The target is a protein from Planctomycetota, annotated as "putative cystathionine"; the sequence used here may be just one domain of it.

Target sequence: MLTVGDICTRSPRVTTPEASLAQAAKVMWEGDCGMLPVIDAERKVIGVISDRDVALALAVRGAKAHEAKVREAMGTRVVSCRAEEPIGAALSRLAKFQVRRLPVVSAGGVIEGILSIADAISSSGRFMGEKGQDLTGDAIVRVLQAIGESPDAKKTLQIPGKR

The site is largely helical. One stretch of the target supplies Ala22, Ala25, Lys26, Met28 and Trp29, and another supplies Asp51, Arg52 and the nonpolar residues from Val54 to Val60. Loops add Asp32 to Gly34, Lys64 to His66, and Arg100.

The binder is an 86-residue minibinder that meets this site mainly through its second and fourth helices.

Starting binder: MSKRNSNNGANPEAWEAVKEVAKDMLIFLAAGEEVGGYEELAPVYRRVARKLKEAKATGDPEVVRKTMERVHREMLMALVELDEAQ

Modelled complex:
């Protein structure tokens, strides 16, 4: 059985709610990634922040990147997965929530990794046989199609703050 | 639908993914306008424009999409560095 733990990135780059937006952007740049899990002092995942979230904070709220904090721009509705989870279930979750990355967490919510579409693609030819059917080209294509057809643009563009 | 300069043989679904990423470009440009104006960012914008032109010339929507995602972060990093410096 192929699991999330078999293909995920194990030492994910992360940030904290107290970090500045500038610090988060630097981590994303150095790690060549567009999204970071936000962890608390116990390393539990409490949010996610993307390069888009940082840019939006700068553009709309006039935030100064070195002064504004991650907690002010992060998303707090975290979708995650477990390392022991079958990879097919995790790929379905990517498609369902129309996201390209999932934090991988312990039972207690502690960050253990990050699963991305890139990880799935890189691994797709490596796990053949009966278990490899969970990571077929068809499964990956279905996830990419779901993400590309997302109606979430209007929902994700909602401006922070009350209406 | 536009019939001008179609990308012959290109997968229409792949070009839809490019459009979705391209919508984010406006957010990054707006951030640049707020942070420091275009004169300080001009070399970055010229470099980004060159990379996007080269990616578009490949005719491969995956190359274009991937390049757009990377230049968005490149633009963001430039904004952050400018903001920190002054």

All structures and binding effects here are computed rather than measured, so they may be mistaken. Each mutant is compared with the template, meaning the best design up to that point.

## Mutant 1: positions 76 and 77

With histidine in place of Leu76 and leucine in place of Met77, binding is predicted to go down. In the binder's fourth helix, Leu76 rests against target Ala25, Asp51, Val54 and Ala55, while Met77 lies on target Lys26 and Trp29. The mutant cannot be placed reliably. A polar histidine may suit that mostly greasy patch poorly, but either substitution could be responsible, and neither is kept.

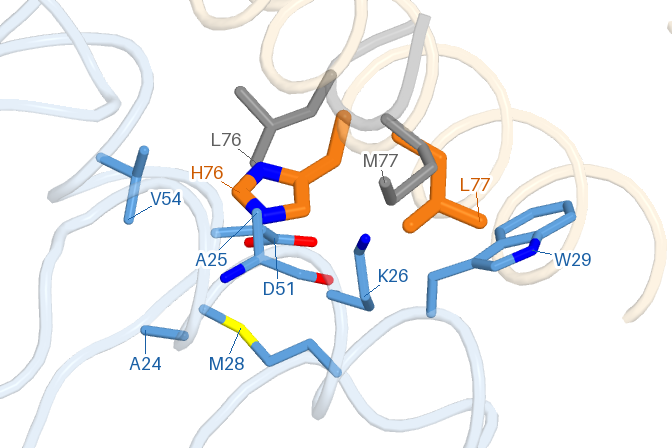
His76 and Leu77 overlaid on the template's pose near target Ala25, Lys26, Trp29 and Val54, with old side chains gray, new ones orange and target residues blue. These views use one predicted model apiece and draw its polar contacts as dashes; the description keeps to bonds found in a majority of the models.

## Mutant 2: positions 72 and 83

The mutant with leucine in place of His72 and glutamate in place of Asp83 should bind more avidly than the template. Neither residue at 72 makes lasting contact with the target. Glu83 keeps the aspartate's hydrogen bonds to target His66 and the backbone of Ala65 and His66, and now also nestles against Lys64 through His66. Elsewhere, binder Phe28 picks up target Arg52, and binder Leu76 loses Ala55.

Glutamate's extra methylene plausibly improves the fit to the loop, although the two substitutions cannot be separated. Both go into the template.

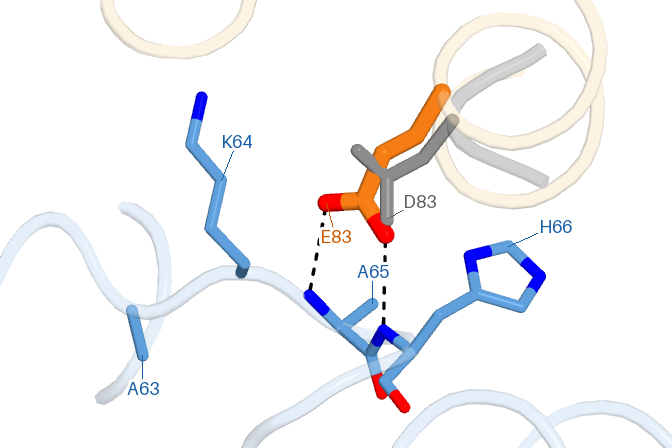
Glutamate in place of Asp83, beside target Lys64, Ala65 and His66.

## Mutant 3: position 28

With tryptophan in place of Phe28, engagement with the target likely fades. The phenylalanine, in the second helix, lies against target Asp51, Arg52 and Ala55, whereas tryptophan finds no stable partner. The binder repositions, with its Leu72 reaching target Asp51 and its Glu34 leaving Ala59. The larger ring may simply not fit the same space. Phe28 stays.

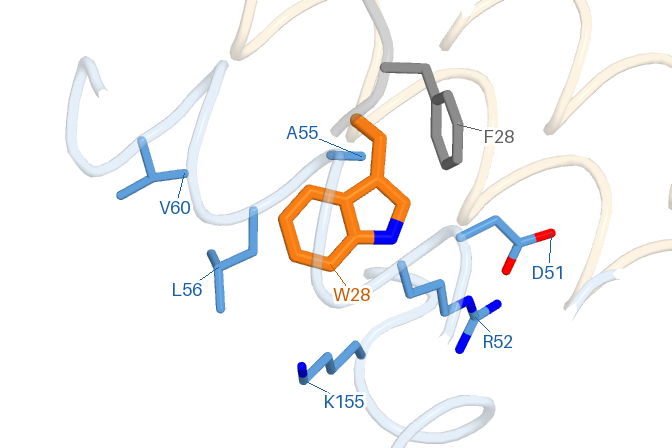
Tryptophan in place of Phe28, with target Asp51, Arg52 and Ala55.

## Mutant 4: position 76

Lysine in place of Leu76 is predicted to be strongly affinity-lowering. Leucine covers target Ala25, Asp51 and Val54, and the lysine mutant has no dependable docking arrangement. You might expect lysine to pair with Asp51, but burying a charge against alanine and valine probably costs too much. The earlier histidine mutant is consistent with a nonpolar preference here.

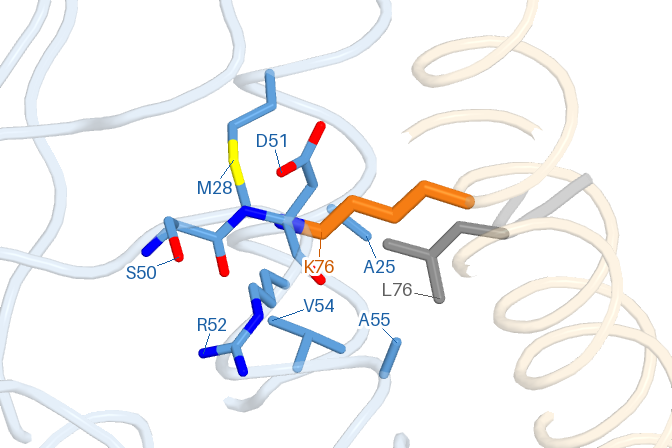
Lysine in place of Leu76, overlaid on the template's pose near target Ala25, Asp51 and Val54.

## Mutant 5: position 73

Tyrosine in place of Arg73 renders the binder much less potent at binding, as modelled. This fourth-helix arginine forms salt bridges with target Asp32 and Asp51, hydrogen-bonds to the Cys33 backbone, and touches Met28 and Gly34. With tyrosine, no convincing complex emerges. A neutral ring cannot offset the neighbouring acids, which likely explains the loss.

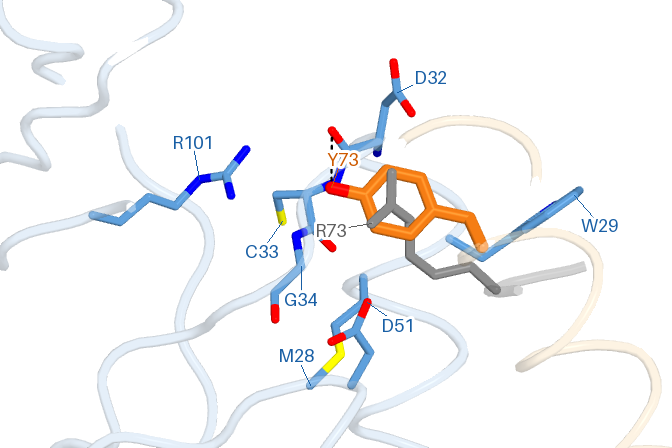
Tyrosine in place of Arg73, among target Met28, Asp32, Cys33, Gly34 and Asp51.

## Mutant 6: position 77

The mutant with lysine in place of Met77 is likely to bind far less avidly than the template. Methionine spreads across target Ala25, Lys26 and Trp29, and with lysine the binding geometry becomes uncertain. Both side chains are long and flexible, but lysine brings a positive charge to a spot beside the target's own Lys26, where an uncharged chain presumably sits more comfortably.

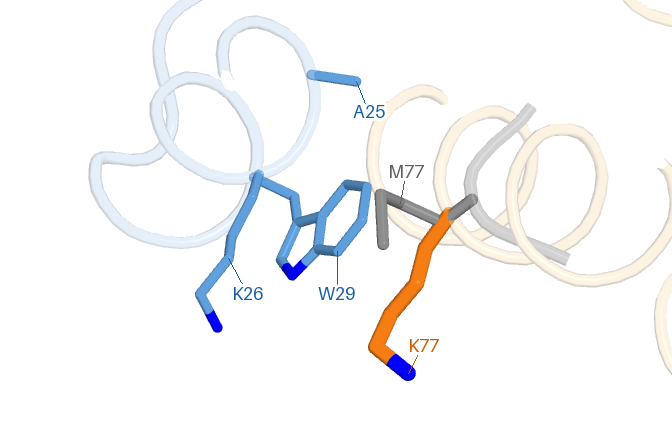
Lysine in place of Met77, next to target Ala25, Lys26 and Trp29.

## Mutant 7: positions 30 and 73

If the binder gets glycine in place of Ala30 and glutamate in place of Arg73, predicted binding drops steeply. Ala30 only grazes target Ala59, while Arg73 bridges target Asp32 and Asp51. The double mutant has no well-defined placement. Putting a negative charge between those acids is the obvious suspect, but glycine could also loosen the second helix, so the blame cannot be assigned.

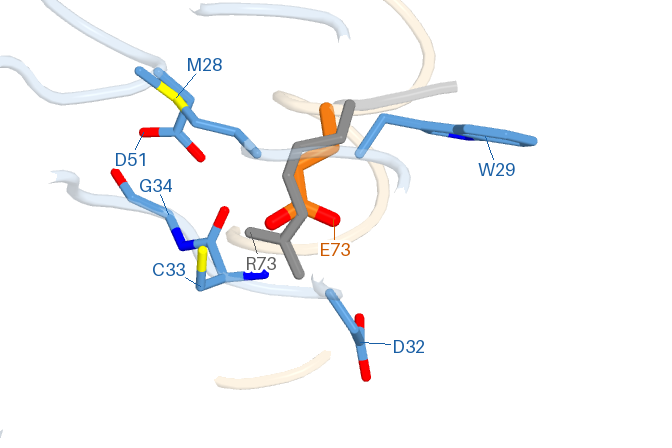
Glutamate in place of Arg73, near target Asp32, Cys33 and Asp51.

## Mutant 8: position 70

The mutant with threonine in place of Arg70 should bind much less avidly than the template. Arg70 sits about a helical turn from binder Arg73 and makes its own salt bridge to target Asp32. Threonine is too short and lacks the charge to replace it, and the mutant does not dock convincingly. That suggests Arg73 alone is not enough at this acidic loop.

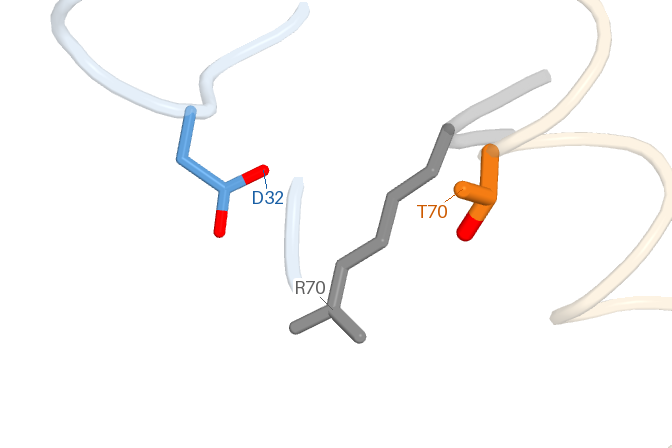
Threonine in place of Arg70, with target Asp32.

## Mutant 9: position 84

With tyrosine in place of Glu84, engagement likely falls off sharply. Glu84 sits near the end of the fourth helix and leans on target His66. The tyrosine mutant yields no trustworthy complex. Crowding by the bulky ring is possible, but the modest original contact does not really explain so large an effect.

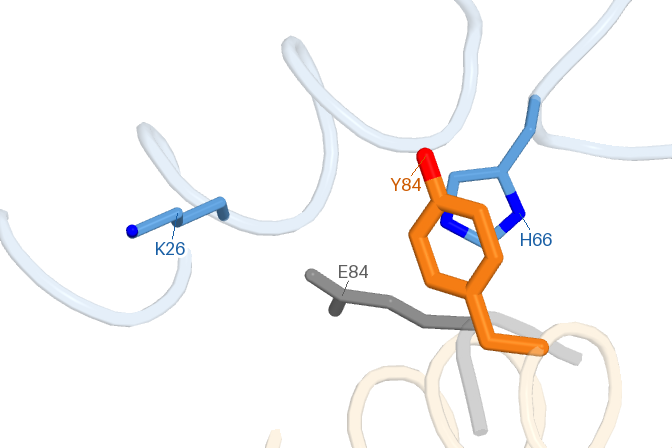
Tyrosine in place of Glu84, near target Lys26 and His66.

## Mutant 10: position 83

Tryptophan in place of Glu83 comes out as strongly affinity-lowering in the prediction. Glutamate fits along target Lys64 to His66 and hydrogen-bonds to that loop, while the tryptophan mutant's position on the target is unresolved. Aspartate and glutamate can both accept hydrogen bonds from backbone amides. An indole cannot take over that job and is much bulkier, which probably accounts for the result.

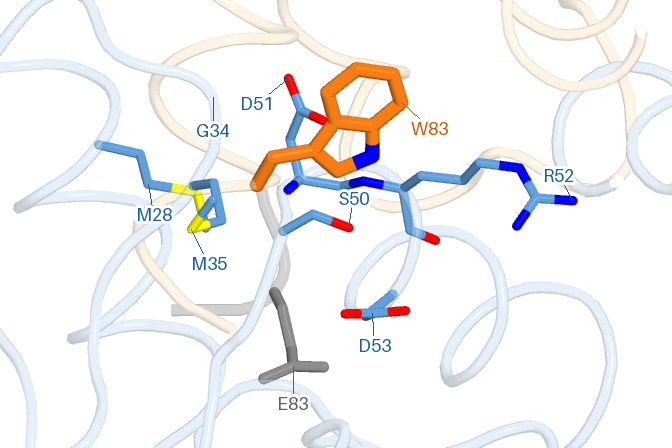
Tryptophan in place of Glu83, overlaid on the template's pose, with target Met28, Gly34, Met35 and Ser50 to Asp53 drawn.

## Mutant 11: position 30

Tyrosine in place of Ala30 is expected to make the binder less potent at binding. The alanine just brushes target Ala59, so there might seem to be room for extra contact. However, the tyrosine mutant settles into no clear binding mode. A large ring may interfere with how the second helix lies against the target, and Ala30 is retained.

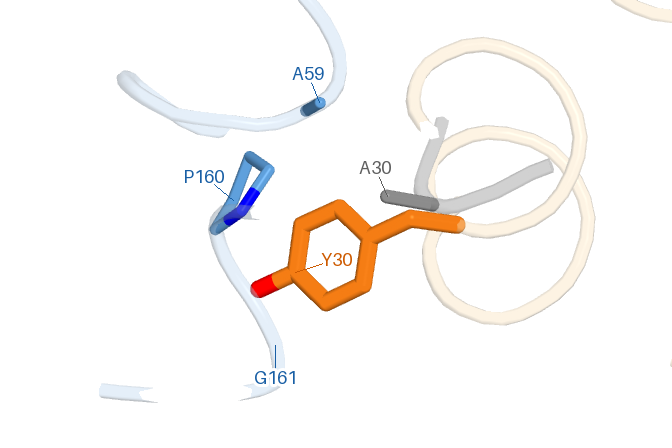
Tyrosine in place of Ala30, overlaid on the template's pose near target Ala59, Pro160 and Gly161.

## Mutant 12: positions 13 and 73

The mutant with threonine in place of Glu13 and tyrosine in place of Arg73 is likely to bind far less avidly than the template. Glu13, in the first helix, has no persistent target partner, whereas Arg73 ties into target Asp32, Cys33 and Asp51. No reliable complex is found. Tyr73 alone already had a large predicted cost, and Thr13 shows no sign of rescuing it.

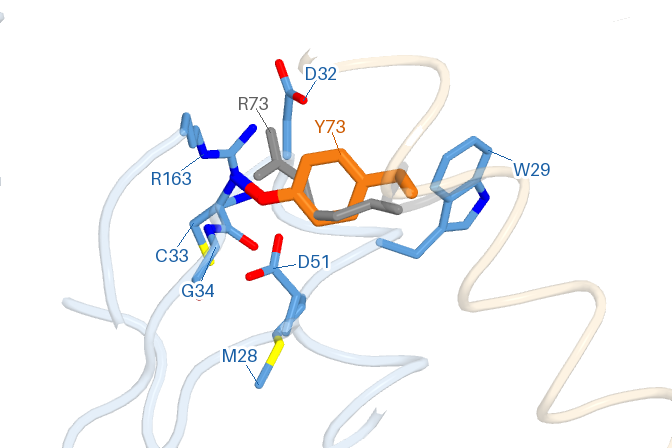
Tyrosine in place of Arg73, with target Asp32, Cys33, Gly34 and Asp51.

## Mutant 13: position 31

Put leucine in place of Ala31, and predicted binding goes up substantially. Alanine touches target Leu58 and Ala59 from the second helix. Leucine keeps only Ala59, but the binder resettles: its Leu72 meets target Asp51 and its Leu76 regains Ala55, while its Phe28 lets go of Asp51, Arg52 and Ala55.

A larger aliphatic group suits this nonpolar surface, and the benefit may come partly from seating the fourth helix better. Leu31 joins the template.

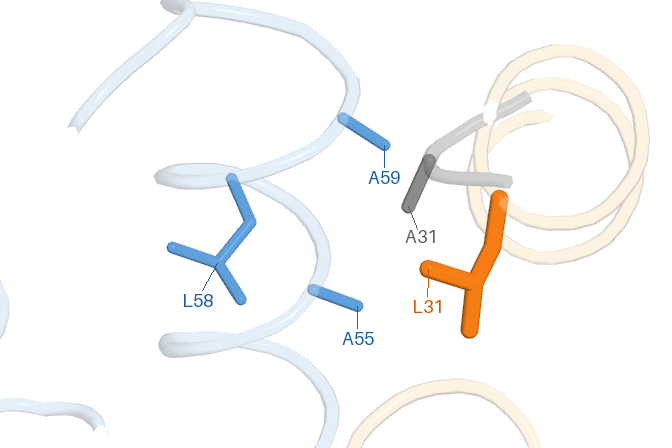
Leucine in place of Ala31, against target Ala55, Leu58 and Ala59.

## Mutant 14: position 30

The mutant with isoleucine in place of Ala30 should bind much less avidly than the new template. Alanine lightly touches target Ala59 and Val60. Isoleucine instead contacts target Ile159, near the C-terminus, with the binder in a different orientation altogether. Together with the tyrosine result, this suggests that extra bulk at 30 disrupts the fit to the site.

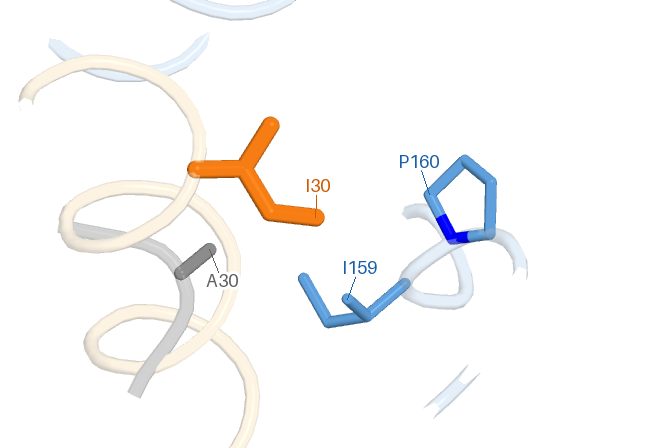
Isoleucine in place of Ala30, with the old binder overlaid on the new pose near target Ile159 and Pro160.

## Mutant 15: positions 31 and 73

With isoleucine in place of Leu31 and lysine in place of Arg73, engagement likely weakens greatly. Leu31 rests on target Ala59 and Arg73 spans target Asp32 and Asp51, but the mutant cannot be positioned with any certainty. Both substitutions look conservative. Still, lysine lacks arginine's broad guanidinium group, and isoleucine branches closer to the helix backbone. Either or both could matter, and neither is kept.

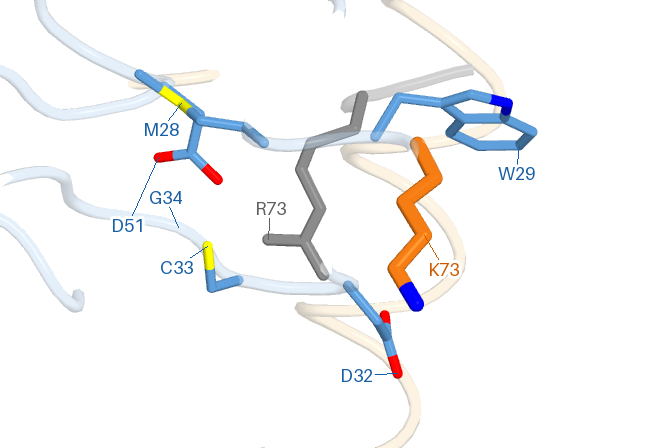
Lysine in place of Arg73, overlaid on the template's pose near target Asp32, Cys33 and Asp51.

## Mutant 16: position 25

Aspartate in place of Met25 is predicted to be strongly affinity-enhancing. The methionine, in the loop before the second helix, has no regular contact with the target. Aspartate forms a salt bridge to target Arg52, and as the binder adjusts, its neighbouring Asp24 gives up its own bridge to that arginine.

Since one pairing replaces another, the gain may reflect better geometry from position 25. Asp25 is carried into the template.

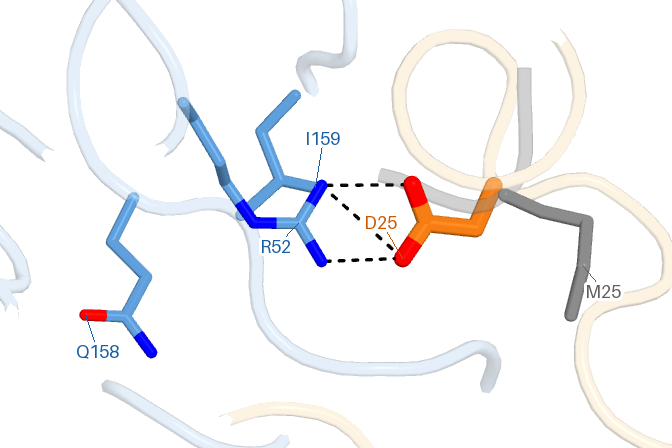
Aspartate in place of Met25, with target Arg52, Gln158 and Ile159.

## Mutant 17: position 84

Valine in place of Glu84 leaves the binder about equally potent at binding, as modelled. In this template, glutamate makes a salt bridge to target Lys26 and both touches and hydrogen-bonds to His66. Valine keeps only the nonpolar contact with His66, and binder Glu69 also loses its bridge to target Arg100.

These polar links apparently add little net benefit. Tyrosine's earlier penalty may therefore reflect size more than lost charge, although it arose in a different template. Glu84 stays.

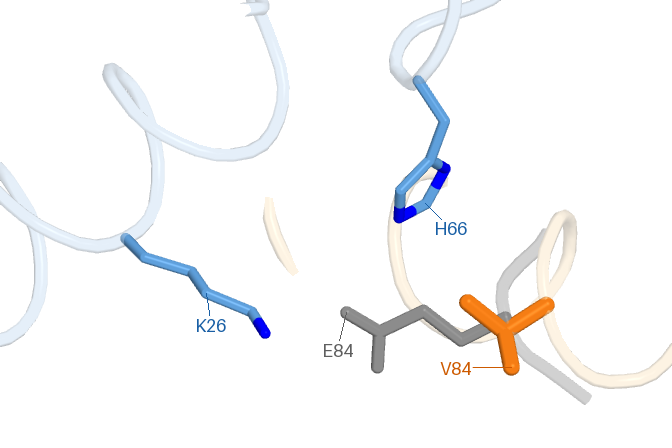
Valine in place of Glu84, beside target Lys26 and His66.

## The final design

The best design is mutant 16, which carries Asp25, Leu31, Leu72 and Glu83. It is predicted to bind far better than the starting binder, and its interface is modelled with confidence.

Final binder: MSKRNSNNGANPEAWEAVKEVAKDDLIFLALGEEVGGYEELAPVYRRVARKLKEAKATGDPEVVRKTMERVLREMLMALVELEEAQ

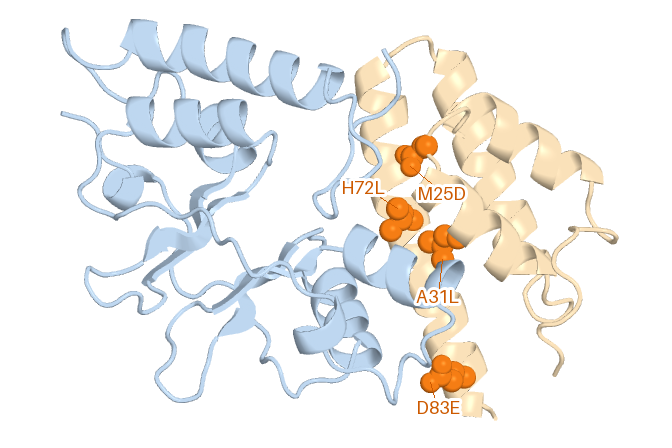
The final complex, with the target pale blue, the binder pale orange and side chains that differ from the start as orange spheres.

## What this target wants

The predictions favor a fourth helix that matches both the acidic and the greasy parts of the site. Keep arginine at binder positions 70 and 73, facing target Asp32 and, for Arg73, Asp51 as well. Keep nonpolar Leu76 against target Val54 and Ala55, and Met77 across target Ala25, Lys26 and Trp29. Position 83 favors a carboxylate for the target's Lys64 to His66 loop; glutamate there and leucine at 72 were beneficial as a pair.

On the binder's other flank, the predictions favor aspartate at 25 for target Arg52, leucine at 31 over target Ala55 and Ala59, and a small alanine at 30. They argue against lysine at 76 or 77, replacing either arginine, enlarging position 30, tryptophan at 28 or 83, and tyrosine at 84, where glutamate and valine are expected to serve about equally well.